# Side-chain changes in a minibinder against a DUF1492 protein

A helical surface that mixes exposed nonpolar groups with lysines and arginines poses a double problem: a partner must cover the greasy parts without stripping water from charges it cannot pair. The DUF1492 domain-containing protein from Acidaminococcus presented such a site to a 71-residue minibinder.

Target sequence: MKQEMTGRALLEEVKHARQHLNVLKDELREQRSMLDGIRAIVYDGIHVSGGVSRDVADGIDALERKKLEICNEWVRLVNKRAQVQALIARMTKQEHKDLLIERYINCKRWEDVSRAMNYDQRWLFRLHEKAIKEFEKICNENTP

Starting binder: MTDKEEARKIVKRLKELEPYFPDELIEPVRKVVKVLEKYSYNEDEPDWIEGEYEFVFVLSDSIIVDAAAKQ

All structures were predicted, and every shift in binding was computed from them rather than measured.

The binder's second helix lay along the target from Glu64 to Val78, while its third bridged that stretch and the target's basic run from Arg18 to Arg32. Each variant was made from, and compared with, the best binder so far, called the incumbent.

## Leucine 25 to glutamine, glycine 51 to isoleucine, leucine 59 to histidine

This combination underperformed the starting design in silico. Leu25 had rested against target Lys67 and Leu68, and Leu59 against target Lys67, Ile70 and Cys71, while Gly51 only grazed target Arg18. The variant could not be placed reliably. Making both leucines polar plausibly cost nonpolar packing, but no single change could be blamed.

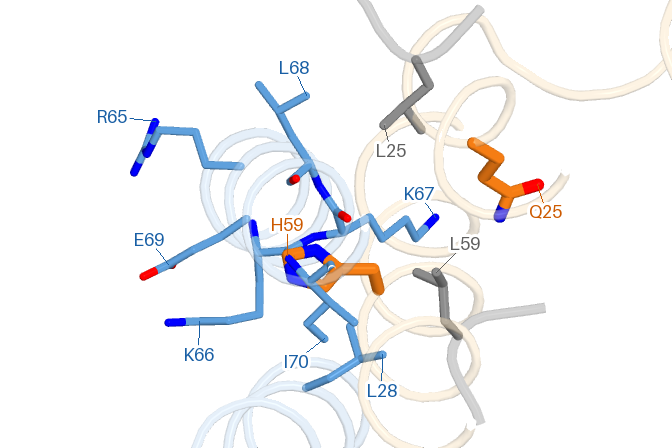
Leucine 59 to histidine and leucine 25 to glutamine, overlaid on the earlier pose near target Lys67, Leu68 and Ile70, with old side chains gray, new ones orange and target residues blue. Here and below, any dashes link polar atoms that lie close in one sampled model; some don't hold up in repeat predictions, and the text doesn't count them.

## Leucine 59 to aspartate

With aspartate at position 59, the binder was predicted to bind far more weakly. No dependable pose emerged. A short, charged side chain was probably a poor substitute for leucine against target Ile70 and Cys71, where it would have to shed water.

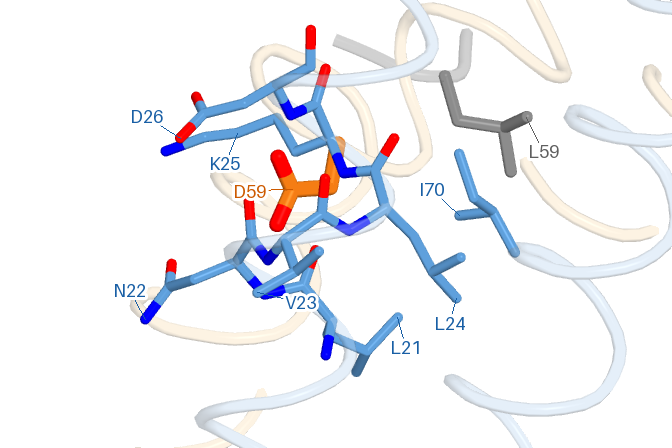
Leucine 59 to aspartate, overlaid on the earlier pose, with target Leu21, Lys25 and Ile70.

## Valine 35 to tyrosine, glutamate 52 to glycine, leucine 59 to phenylalanine

Together these changes underperformed badly in silico. Aromatic rings replaced Val35, which had touched target Trp74 and Val78, and Leu59 beside target Ile70. Glycine removed the side chain that had formed a salt bridge with target Arg81. Crowding or lost charge pairing might have been responsible, but the pose was too uncertain to tell.

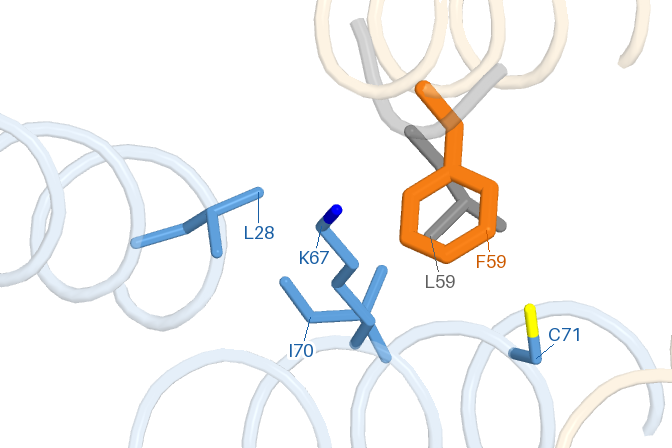
Leucine 59 to phenylalanine among target Leu28, Lys67, Ile70 and Cys71.

## Leucine 59 to glutamate

Glutamate at position 59 gave much weaker predicted binding. Again there was no trustworthy pose. Despite its longer reach than aspartate and the nearby target Lys67, glutamate apparently could not replace leucine's nonpolar packing. The starting design remained the incumbent.

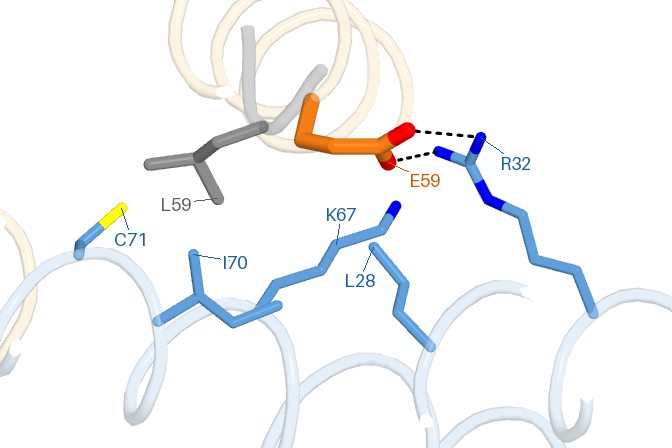
Leucine 59 to glutamate with target Arg32, Lys67, Ile70 and Cys71.

## Phenylalanine 55 to lysine

The Lys55 variant far outperformed the starting design in silico and became the incumbent. On the third helix, Phe55 had contacted target Arg18, Leu21, Asn22 and Trp74. Lysine kept Leu21 and Asn22 and hydrogen-bonded to the latter, although its charge lay near Arg18. Elsewhere, binder Val35 reached target Val75, binder Trp48 engaged target Arg81 and Gln85, and binder Ile49 drew away from target Arg81 and Ile105. Removing the rigid ring may have let the interface settle better.

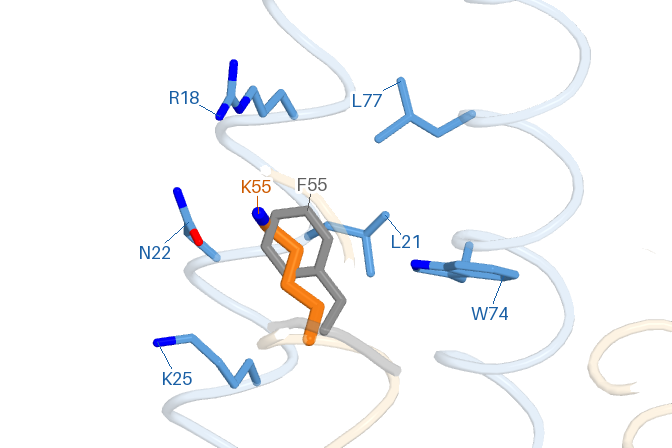
Phenylalanine 55 to lysine beside target Arg18, Leu21, Asn22 and Trp74.

## Tryptophan 48 to leucine

With leucine at loop position 48, the binder was predicted to bind more tightly, and the change was kept. Trp48 had lain against target Ala82, Gln85 and Ala86, its backbone hydrogen-bonded to target Arg81. Leucine instead met target Trp74 and Val78, which binder Ile49 vacated. Its fit on this nonpolar patch seemingly outweighed the loss of backbone bonds from binder positions 48 and 50 to Arg81.

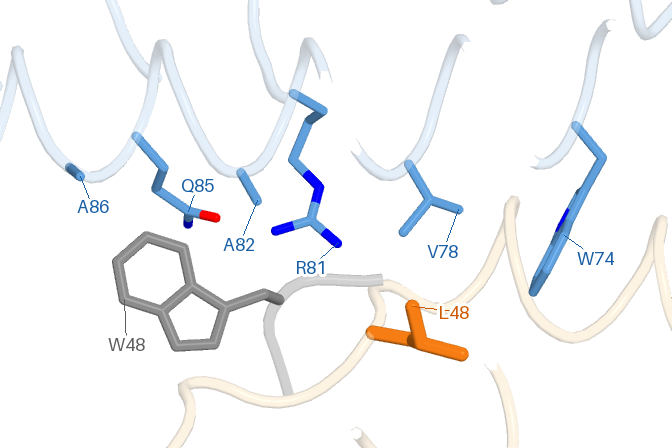
Tryptophan 48 to leucine with target Trp74, Val78, Arg81 and Gln85.

## Leucine 48 to isoleucine

Isoleucine at the same position underperformed by a wide margin in silico, so Leu48 stayed. The new residue left target Trp74 and Val78 for Ala82, Gln85 and a backbone bond to Arg81, much like tryptophan. A new salt bridge between binder Glu52 and target Arg18 did not compensate. Since the isomers are equal in size, branching next to the backbone probably disfavored the arrangement leucine had adopted.

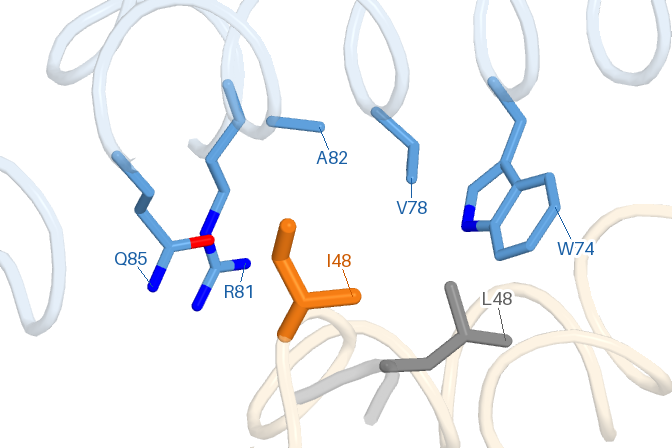
Leucine 48 to isoleucine with target Trp74, Val78, Ala82 and Gln85.

## Leucine 25 to tyrosine, glycine 51 to threonine, valine 58 to leucine

This variant was predicted to bind far more weakly. Each change added bulk: at Leu25 against target Lys67 and Leu68, at Gly51 near target Arg18, and at Val58 against target Lys25 and Arg29. Without a reliable pose, disturbed packing could not be distinguished from lost loop flexibility.

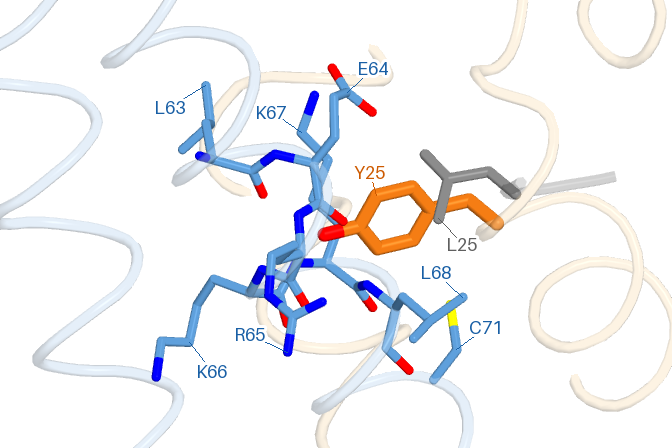
Leucine 25 to tyrosine, overlaid on the earlier pose near target Glu64, Lys67 and Leu68.

## Glutamate 52 to lysine

Reversing the charge at position 52 made the binder underperform severely in silico. Glu52 had formed a salt bridge with target Arg81, touched target Val78 and made a backbone hydrogen bond with target Trp74. The variant's placement was uncertain, but lysine presumably turned attraction to Arg81 into repulsion.

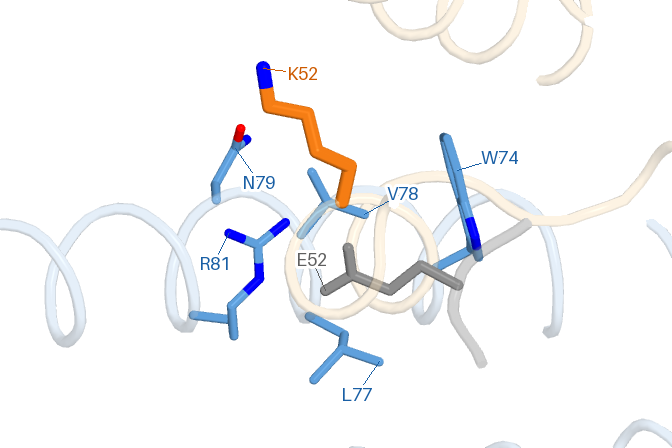
Glutamate 52 to lysine, overlaid on the earlier pose near target Trp74, Val78 and Arg81.

## Valine 58 to phenylalanine

Phenylalanine at position 58 left predicted binding about the same and was not kept. It retained valine's contacts with target Lys25 and Arg29 and also reached target Leu28. There was apparently room for a ring, but no reward for it.

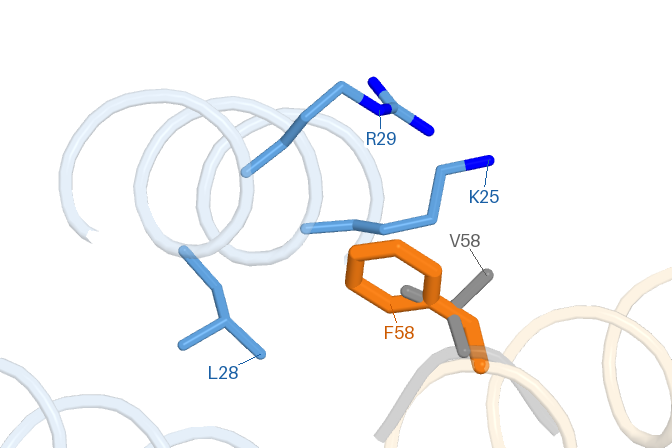
Valine 58 to phenylalanine beside target Lys25, Leu28 and Arg29.

## Tyrosine 39 to histidine

The His39 variant roughly matched the incumbent in silico and was set aside. Tyrosine, on the second helix, had leaned on target Val78; the smaller histidine only brushed it, while binder Ile49 gained contact with target Arg81. Either the tyrosine contact mattered little or the shifts offset each other.

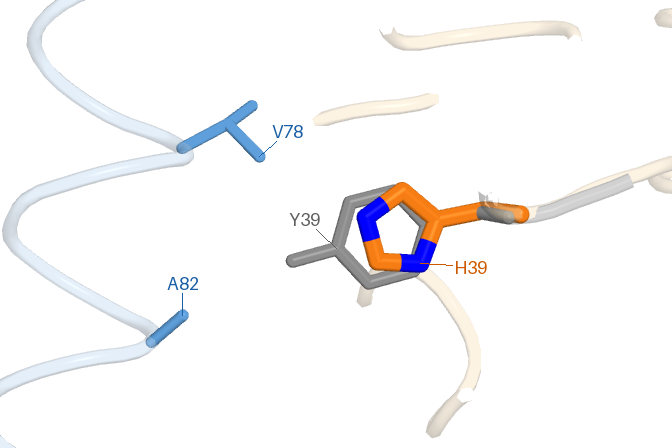
Tyrosine 39 to histidine near target Val78 and Ala82.

## Isoleucine 49 to aspartate

Aspartate at loop position 49 made little difference to predicted binding and was not adopted. Isoleucine had only skimmed target Arg18, Arg81 and Ile105. Aspartate formed salt bridges with both arginines, and binder Lys55 no longer sat close to Arg18. The cost of dehydrating the charges may have cancelled their attraction.

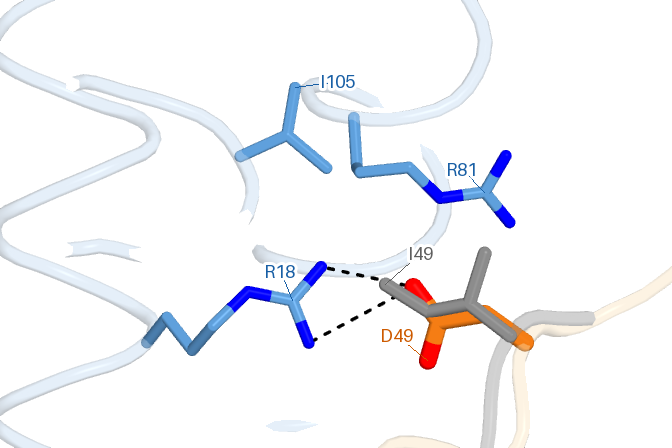
Isoleucine 49 to aspartate with target Arg18, Arg81 and Ile105.

## Isoleucine 49 to proline, lysine 55 to isoleucine, valine 65 to glutamate

These changes jointly outperformed the incumbent in silico, and all were carried forward. Pro49 settled against target Arg81. Ile55 contacted target Leu21, Asn22 and Lys25, giving up both lysine's hydrogen bond and its like-charge approach to target Arg18. Glu65 came near the similarly charged target Asp36, where valine had made no steady contact.

Binder Glu50 and Glu52 also engaged Arg18, and binder Lys31 replaced Val35 against target Val75. Binder Leu48 lost target Val78, and Glu52 lost its backbone bond with target Trp74. Charge relief or a stiffer loop could have helped, but no change was tested alone.

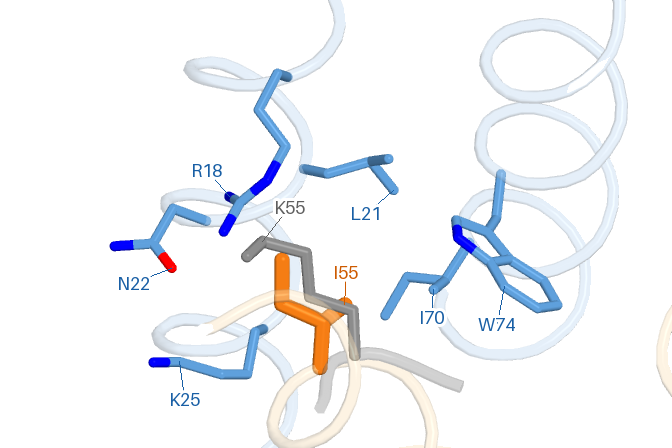
Lysine 55 to isoleucine among target Arg18, Leu21, Asn22 and Lys25.

## Glutamate 54 to aspartate

Shortening the acid at position 54 left predicted binding essentially level, and glutamate stayed. Its salt bridges with target Lys25 and Arg29 gave way to a glancing contact with Lys25. Elsewhere, contacts with target Arg18 were lost, while binder Leu48 regained target Val78. The bridges were perhaps dispensable, or balanced by this rearrangement.

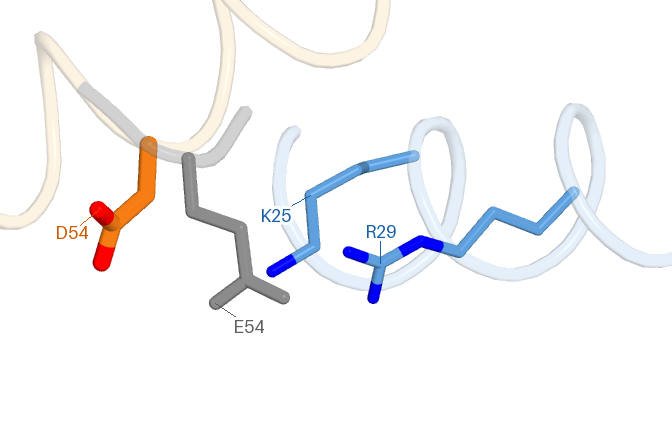
Glutamate 54 to aspartate beside target Lys25 and Arg29.

## Lysine 31 to arginine, valine 35 to arginine, glutamate 65 to lysine

This set performed on a par with the incumbent in silico and was not retained. Arg31 largely withdrew from target Val75. Arg35 kept valine's contacts with target Trp74 and Val78, presumably through its hydrocarbon stem, and added target Val75 and a hydrogen bond to target Asn79. Lys65 paired with target Asp36 but approached target Arg32, trading one repulsion for another.

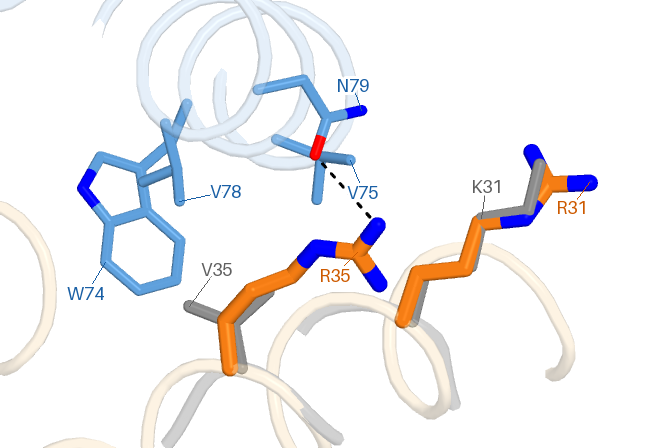
Valine 35 to arginine and lysine 31 to arginine with target Trp74, Val75, Val78 and Asn79.

## Glutamate 24 to asparagine

With asparagine at position 24, predicted binding hardly moved, and the incumbent stood. The change removed a negative charge near target Glu64, but asparagine scarcely reached that residue or target Leu68, and binder Lys31 lost target Val75. Water may already have screened the repulsion.

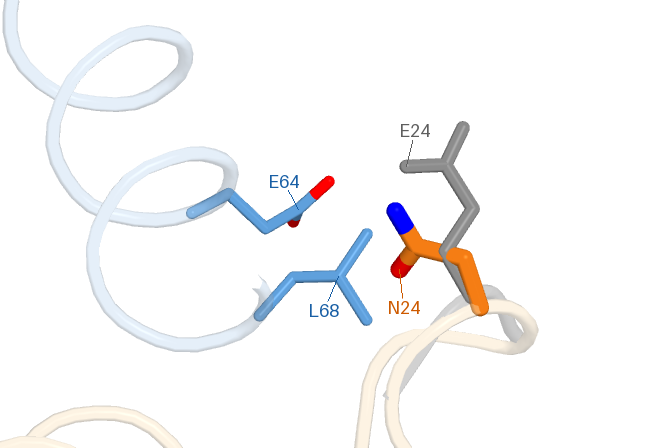
Glutamate 24 to asparagine near target Glu64 and Leu68.

## The final design and the target's preferences

The best design combined tryptophan 48 to leucine, isoleucine 49 to proline, phenylalanine 55 to isoleucine and valine 65 to glutamate. Its interface was confidently modelled, and it was predicted to bind far more tightly than the start.

Final binder: MTDKEEARKIVKRLKELEPYFPDELIEPVRKVVKVLEKYSYNEDEPDLPEGEYEIVFVLSDSIIEDAAAKQ

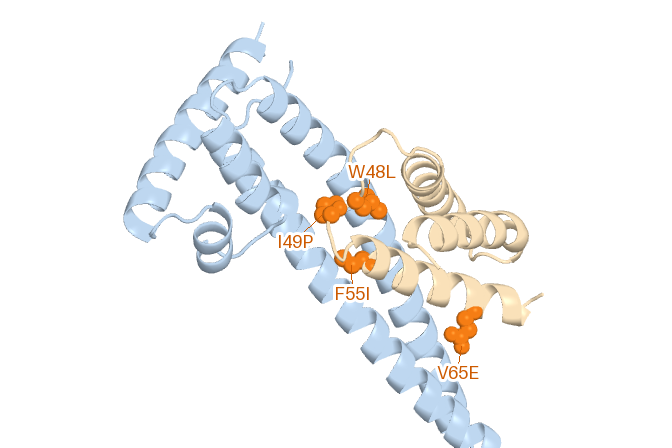
The final complex, with the target pale blue, the binder pale orange and side chains that differ from the start as orange spheres.

The predictions favored aliphatic side chains on the target's nonpolar surface, especially binder Leu59 against target Lys67, Ile70 and Cys71, and binder Leu48 against target Trp74. They also favored glutamate at 52, paired in the final model with target Arg18 and Arg81. At 55, lysine outperformed phenylalanine, and isoleucine served in the best combination. Binder Leu25, Pro28, Val32, Leu36 and Val56 extended the packing, and binder Asp66 paired with target Arg32 and Lys67, though none was tested individually.

The predictions disfavored an acid at 59, a positive charge at 52, and isoleucine or tryptophan at 48. Single changes at binder positions 24, 39, 49, 54 and 58 mattered little, even when they made or broke salt bridges. Predicted binding thus seemed to depend more on well-shaped packing and a well-placed acid than on accumulating contacts.